The target is a phosphonate transporter protein from Spirochaetota, or possibly one domain of it. The binding site combines a stretch of loop and helix with neighboring strands, and the binder is a helical miniprotein of 84 residues.

Target sequence: MNFSDLDLFEKLIIASDDDLDAVNFGIIGINNQNNVVIYNKAEEEYSSYHRNSVVGKNLFLDIAPCMNNYMVALKFEERDSFDETIPYVLSFKVKPAPVQLRLIKKDGNGFVLIKKG

Starting binder: HLSKEEREELKKEIKKAIEERFDFIREKVEAKGNEKYLKMVDSQKAQLMAVIEWFFDDGFDSYSDWFFDQIEKTFKVLDKYVNQ

Predicted starting complex, target first:
Amino acid sequence: MNFSDLDLFEKLIIASDDDLDAVNFGIIGINNQNNVVIYNKAEEEYSSYHRNSVVGKNLFLDIAPCMNNYMVALKFEERDSFDETIPYVLSFKVKPAPVQLRLIKKDGNGFVLIKKG
Amino acid sequence: HLSKEEREELKKEIKKAIEERFDFIREKVEAKGNEKYLKMVDSQKAQLMAVIEWFFDDGFDSYSDWFFDQIEKTFKVLDKYVNQ
Repeated sequence: MNFSDLDLFEKLIIASDDDLDAVNFGIIGINNQNNVVIYNKAEEEYSSYHRNSVVGKNLFLDIAPCMNNYMVALKFEERDSFDETIPYVLSFKVKPAPVQLRLIKKDGNGFVLIKKG
Repeated sequence: HLSKEEREELKKEIKKAIEERFDFIREKVEAKGNEKYLKMVDSQKAQLMAVIEWFFDDGFDSYSDWFFDQIEKTFKVLDKYVNQ
């Protein structure tokens, strides 16, 4: 599966853990309460967090407060359905770097997908 | 065109203008009393400051239209929620 696939949501919800760990972009899956349920290998390597320390926690309040804003977190709070890709800048250790964020919500399932630039 | 010194001065001027505008927005959101939205203002400011740092480090020669579009989009979103 590829970051830009039009049917990416449908592929994500049926994917095995091995399928999710095989892609080269970060995958964060959240439930309707914004608690993390999926955290793939690419995202573990990028963030240096192990999925066991992240799953079950609130993405925007506990794990990624840098996305707890009007462009990301508020969208998940106020809208029930969307699939939008936005440019974003994530702060790495010493240098900000551009990424593409693909934000998906459908049927109570949410995804934050991170493609490094 | 611009020297290293001129780029640093432009960066300072842009940051100052953005900080002043965020100070105004923060004051309005704080007056509404919702701590959630106040935290979101602070996170949104941090995001735009990261965009500024990236632009002046790496994007200056090629990404000026994108950079100013990001500034415009950020405040358009914020103004919508401040003025609702």

The binder's second helix runs from the target's Glu77 and Leu74, past the Asn69–Met71 loop, to Tyr88, Val89, Pro96 and Pro98. Its third helix adds contacts, mainly around the target's Tyr70. Every structure here is a prediction, and every outcome is computed from such structures rather than measured. Each mutant is made from, and compared with, the best design so far, called the template. Substitutions always refer to the binder.

The first mutant combines Y37K, M40I and D58E in the second helix. The binder's Tyr37 and Met40 both rest against the target's Tyr70 and Leu74, Tyr37 also makes a backbone hydrogen bond to Tyr70, and Met40 reaches Asn69. Binder Asp58 forms a salt bridge with target Lys95. The combination is predicted to be severely damaging. No reliable bound arrangement emerges, and the loss cannot be assigned to any one substitution.

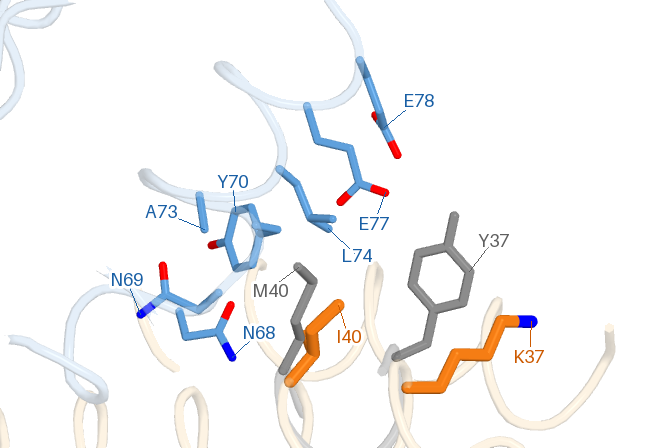
M40I and Y37K near target Asn69, Tyr70 and Leu74, with old side chains in gray, new ones in orange and target residues in blue. Throughout, dashed lines are the polar contacts of just the one model drawn; a bond that most other predictions lack is treated as absent in the text.

A50D puts an acid in the second helix where a small alanine touches the target's Pro96. It is predicted to be tolerated. The aspartate keeps that contact and hydrogen bonds to target Ser91, which may offset the cost of bringing a charge to the interface. With no net gain, the template stays.

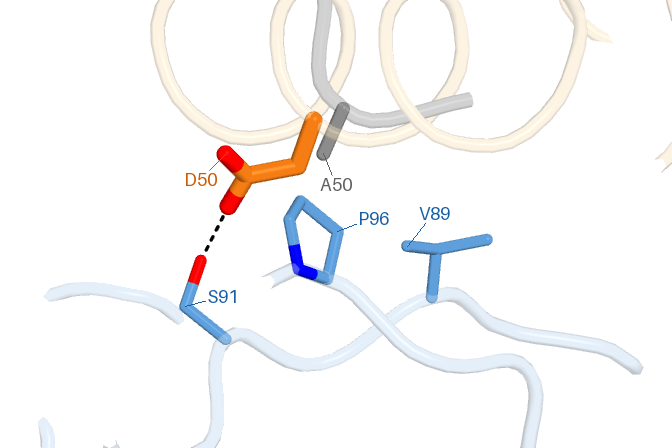
A50D beside target Val89, Ser91 and Pro96.

One turn along, the binder's Trp54 lies against the target's Pro98, and W54Y gives it a smaller aromatic group. The mutant performs about as well as the template in silico. Tyrosine holds the same contact. Proline rings sit well on aromatic faces, and either face seems sufficient here.

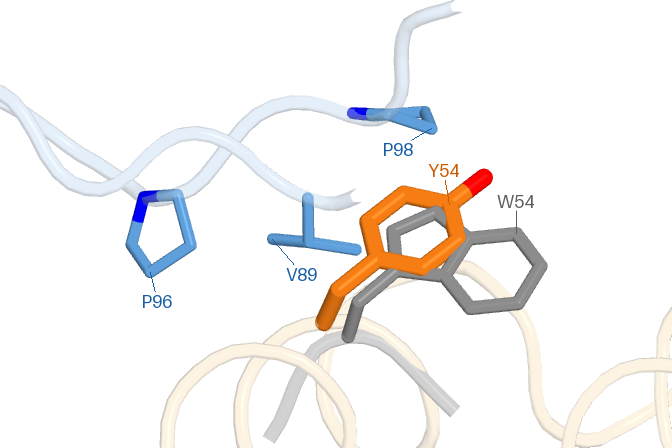
W54Y with target Val89, Pro96 and Pro98.

In the third helix, L78Y replaces a leucine that contacts the target's Tyr70. Little change in affinity is expected. The new tyrosine only grazes target Asn69 and Tyr70. Binder Tyr37 and Val41 lose their hold on Tyr70 while binder Gln44 gains a contact with it, so the packing appears to rearrange without improving.

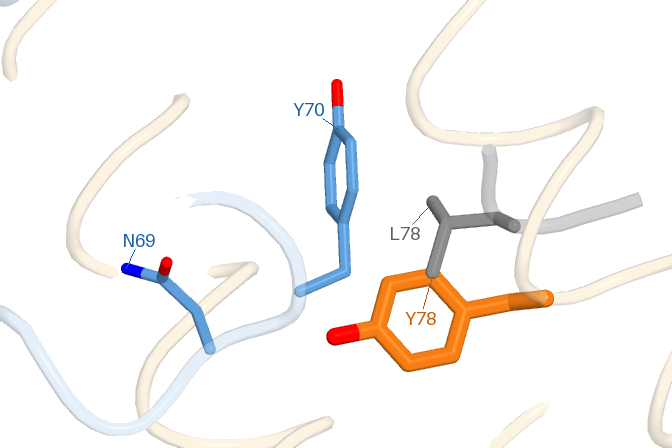
L78Y near target Asn69 and Tyr70.

A50V enlarges the alanine facing target Pro96 into a branched, nonpolar residue. This is computed to be neutral. Valine touches both Ser91 and Pro96 of the target, and binder Trp54 picks up target Val89. Added contacts do not necessarily make a better design.

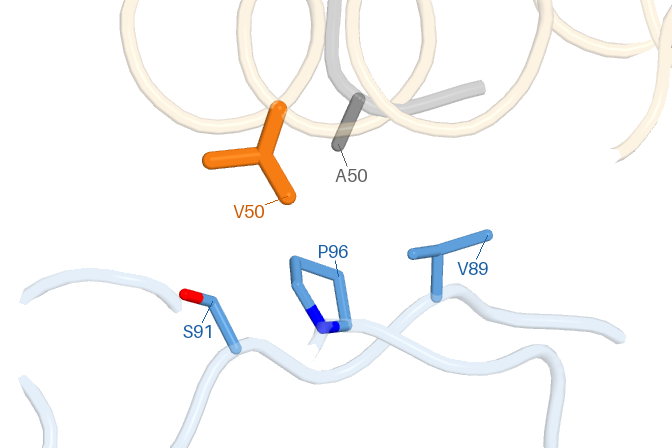
A50V among target Val89, Ser91 and Pro96.

The binder's Gln47, in the middle of the second helix, packs against the target's Tyr88. Q47L exchanges its amide for a hydrocarbon group of similar size. Affinity is expected to fall sharply, and the model no longer places the binder with confidence. The glutamine's reach or polarity may be needed, although the template's packing contact alone does not explain so large a loss.

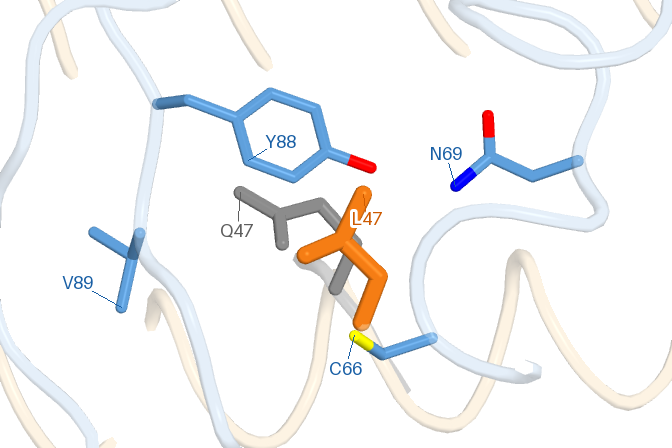
Q47L with target Cys66, Asn69, Tyr88 and Val89.

Y37S removes the binder ring that lies against target Tyr70 and Leu74, at a position that also makes a backbone hydrogen bond to Tyr70. The substitution is predicted to be tolerated. Serine scarcely reaches Tyr70, and binder Lys36 stops packing against target Glu77. Despite its contacts, the ring at position 37 seems dispensable.

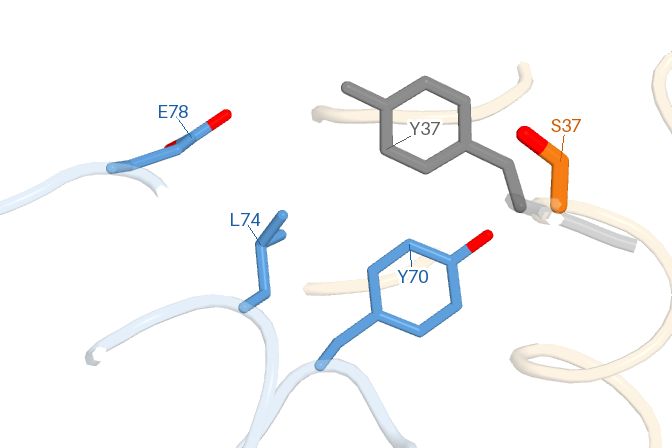
Y37S near target Tyr70, Leu74 and Glu78.

E53R reverses the charge of a second-helix glutamate that only brushes the target's Pro96. Predicted binding is essentially unchanged. The arginine now leans on Pro96, as does binder Trp54, but it forms no salt bridge, which may be why the sign of the charge matters little.

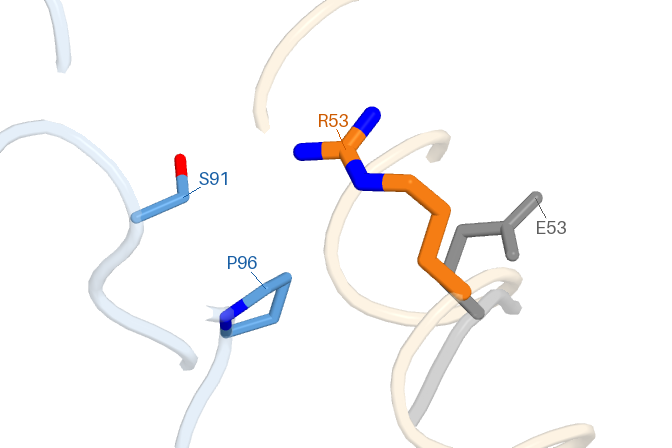
E53R beside target Ser91 and Pro96.

A50I places a larger branched side chain at the alanine that touches target Pro96. In silico, the mutant is level with the template. Isoleucine retains the proline contact, and binder Trp54 gains target Val89. Since aspartate, valine and isoleucine all fit, position 50 is probably roomy and partly exposed.

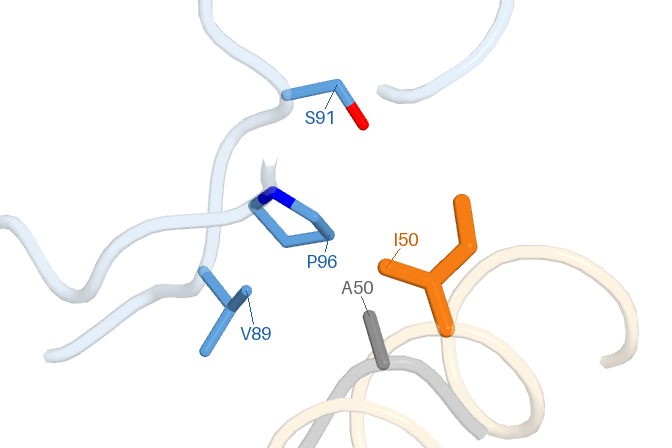
A50I with target Val89, Ser91 and Pro96.

The next mutant carries M40Q, W54Y and V77Y. Binder Met40 touches target Asn69, Tyr70 and Leu74, Trp54 covers target Pro98, and Val77 in the third helix meets target Tyr70. Together the substitutions are computed to be unfavorable, and no dependable complex is obtained. Because W54Y is tolerated alone, suspicion falls on the polar glutamine at 40 or the bulky ring at 77, but this mutant cannot separate them.

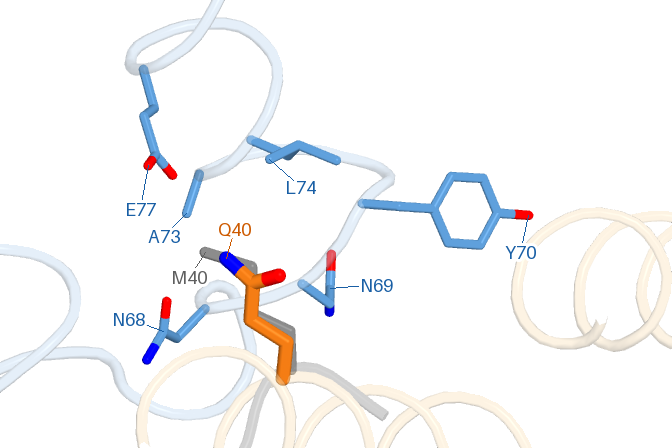
M40Q near target Asn69, Tyr70, Ala73 and Leu74.

A46M lengthens a second-helix alanine that has no consistent contact with the target. It is predicted to be advantageous, and the mutant becomes the template. Methionine makes no consistent contact either, and the backbone hydrogen bond from binder Tyr37 to target Tyr70 disappears. The contacts do not account for this gain.

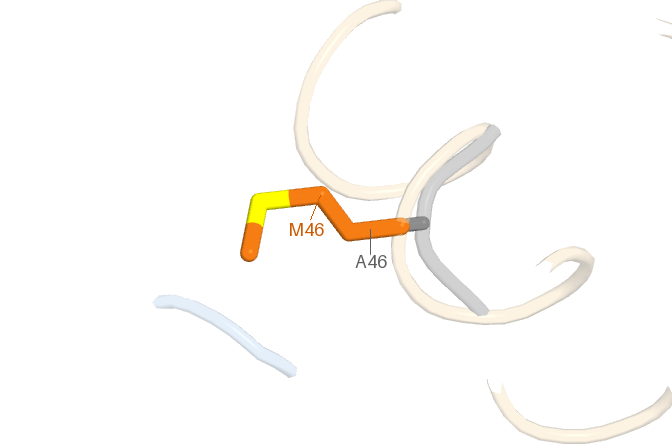
A46M, with no target residue close enough to be drawn.

The binder's Gln44 lies against target Asn69 and Met71 and hydrogen bonds to the backbone of Tyr70 and Met71. Q44S shortens it while keeping it polar. The mutant underperforms badly in silico, yielding no trustworthy docked structure. Serine is probably too short to reach the loop's backbone. Such hydrogen bonds demand precise distances and angles, so they may help fix the binder's position.

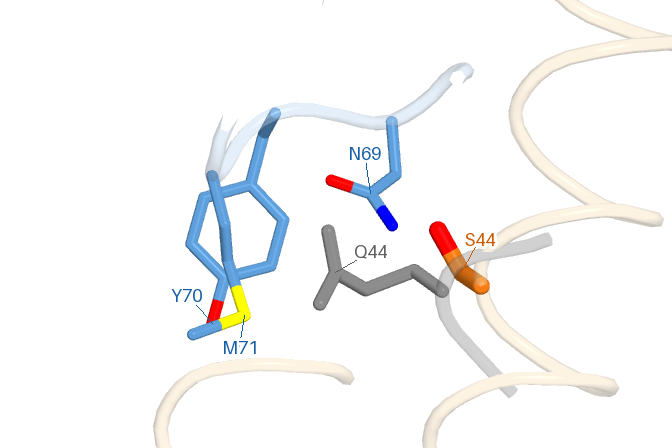
Q44S facing target Asn69, Tyr70 and Met71.

L78E introduces a charge at the third-helix leucine that contacts target Tyr70. It is predicted to diminish binding. The glutamate finds no lasting partner, and binder Tyr37, Met40 and Val41 all lose contact with Tyr70, although binder Gln44 and Lys80 gain it. Tyrosine is tolerated here despite some of the same losses, so the likelier problem is a carboxylate in a spot suited to a large uncharged residue.

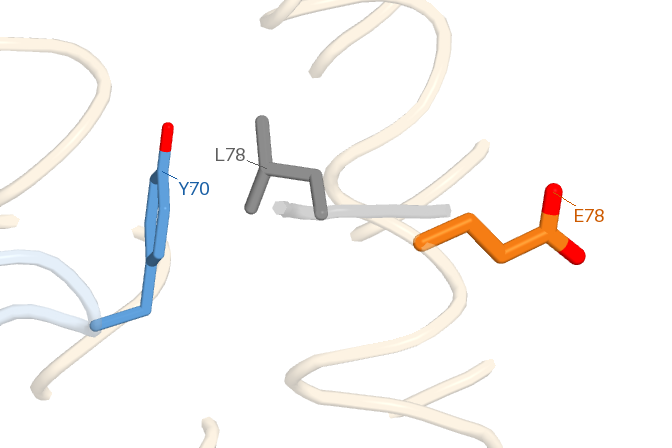
L78E near target Tyr70.

In the current template, the binder's Ser43 hydrogen bonds to the backbone of target Pro65, Cys66 and Asn68, as well as to Asn69, and packs against both asparagines. S43G deletes this side chain. The substitution is expected to enhance affinity greatly and is carried forward. Glycine makes only glancing contact with these residues, but binder Met46 now reaches target Pro65, Gln44 packs against Tyr70 and Trp54 meets Val89. Binder Tyr37 and Met40 give up some loop contacts. Removing the serine plausibly lets the helix settle more snugly, a benefit that would outweigh both the lost hydrogen bonds and glycine's poor helix propensity.

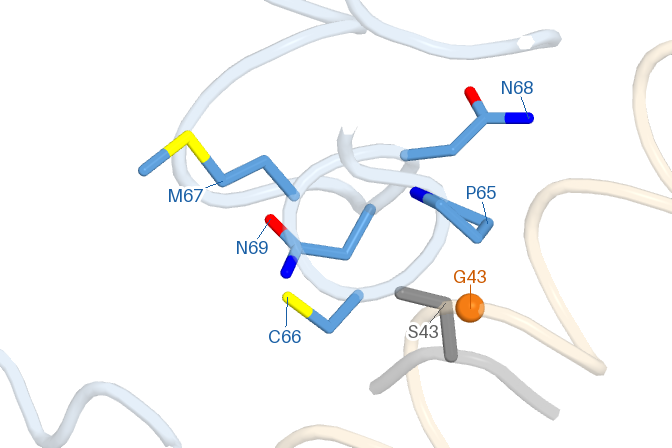
S43G opposite target Pro65, Cys66, Asn68 and Asn69.

A50L, K73E and Y81W are made together. Binder Ala50 touches target Pro96. In the third helix, Lys73 just skims target Tyr70, and Tyr81 by now only skims Tyr70 and Leu74. This mutant outperforms the template in silico and replaces it. Leu50 spans target Ser91 and Pro96, Trp81 packs against Tyr70, and Glu73 remains marginal. Binder Gln47 also gains hydrogen bonds to target Tyr88 and the backbone of Val89. Better packing at both ends of the site is a possible cause, but this comparison credits no single substitution.

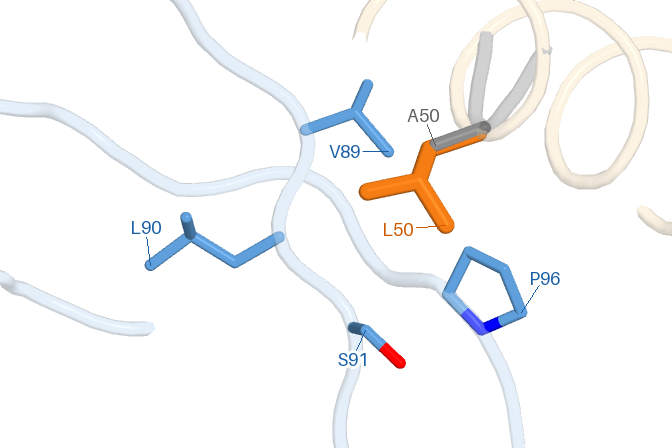
A50L with target Val89, Leu90, Ser91 and Pro96.

The binder's Met40 now contacts target Asn68, Asn69, Ala73 and Leu74, and M40I is tested alone. It is computed to be unfavorable. Isoleucine keeps the asparagines but loses Ala73 and Leu74, and the salt bridge between binder Lys36 and target Glu77 breaks. A long, flexible side chain seems able to span from the loop to the target's helix where a shorter, branched one cannot.

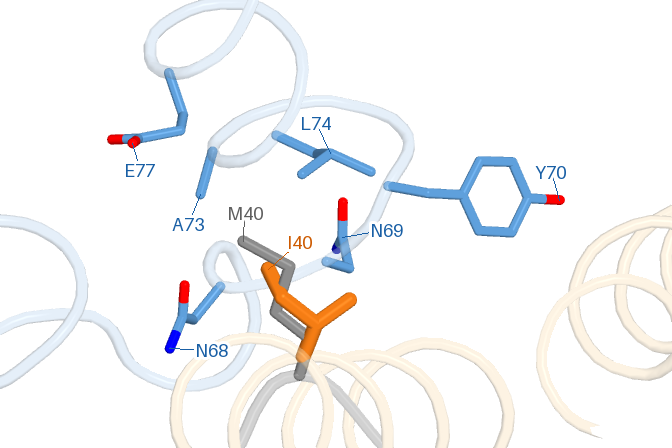
M40I among target Asn68, Asn69, Ala73, Leu74 and Glu77.

W81Y restores the original residue where the binder's tryptophan rests on target Tyr70. The reversion is expected to reduce affinity. Tyrosine touches target Leu74 instead, and binder Met40 loses target Asn69. This isolates a contribution from Trp81, whose broader ring probably covers Tyr70 more effectively, while leaving those of Leu50 and Glu73 unknown.

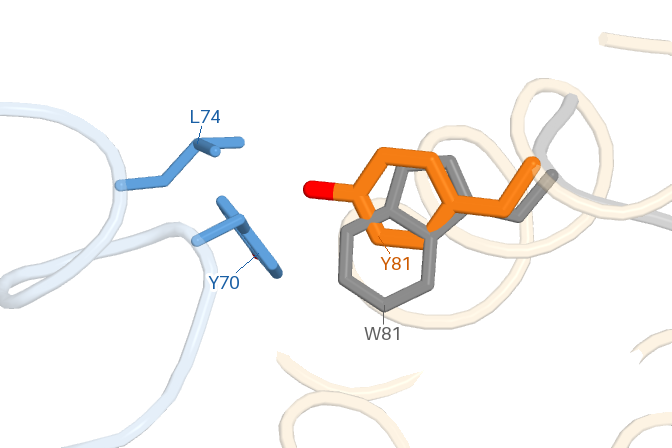
W81Y beside target Tyr70 and Leu74.

V51T puts a hydroxyl in place of a methyl on the second-helix valine that meets the target's Val89. The change is predicted to be tolerated, with no gain over the template. Threonine has nearly the same shape and preserves the contact, suggesting that shape counts for more here than a wholly nonpolar surface.

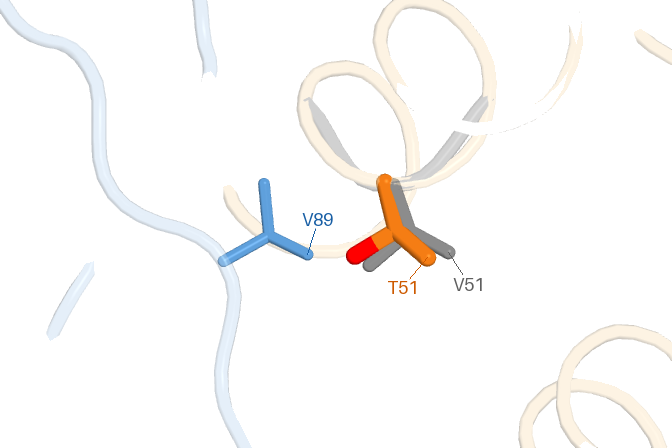
V51T against target Val89.

The best design therefore carries S43G, A46M, A50L, K73E and Y81W. It is predicted to bind far better than the starting binder, and its interface is modelled with confidence.

Final binder: HLSKEEREELKKEIKKAIEERFDFIREKVEAKGNEKYLKMVDGQKMQLMLVIEWFFDDGFDSYSDWFFDQIEETFKVLDKWVNQ

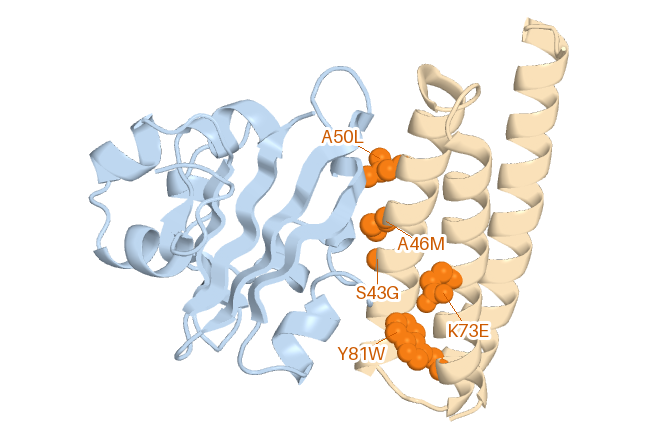
The final complex, with the target in pale blue, the binder in pale orange and side chains that differ from the start as orange spheres.

For this target, the predictions favor a helix that lies close to the Pro65–Tyr70 stretch, with glycine at binder position 43 and methionine at 46, which ends up against target Pro65 and Cys66. They favor glutamine at 44, reaching the backbone of target Tyr70, and at 47, hydrogen bonding to target Tyr88 and the backbone of Val89. Methionine at 40 is preferred for reaching target Ala73 and Leu74, and tryptophan at 81 for covering target Tyr70 alongside binder Val77.

Toward the target's strands, the models accept either tryptophan or tyrosine at 54 against Pro98, valine or threonine at 51 against Val89, and varied side chains at 50 and 53. Salt bridges from binder Lys36 to target Glu77 and from binder Asp58 to target Lys95 flank the final interface, though neither is tested alone. The predictions disfavor shortening Gln44 to serine, replacing Gln47 with leucine, putting isoleucine at 40 and placing an acid at 78. At position 43, they favor leaving space over keeping serine and its hydrogen bonds.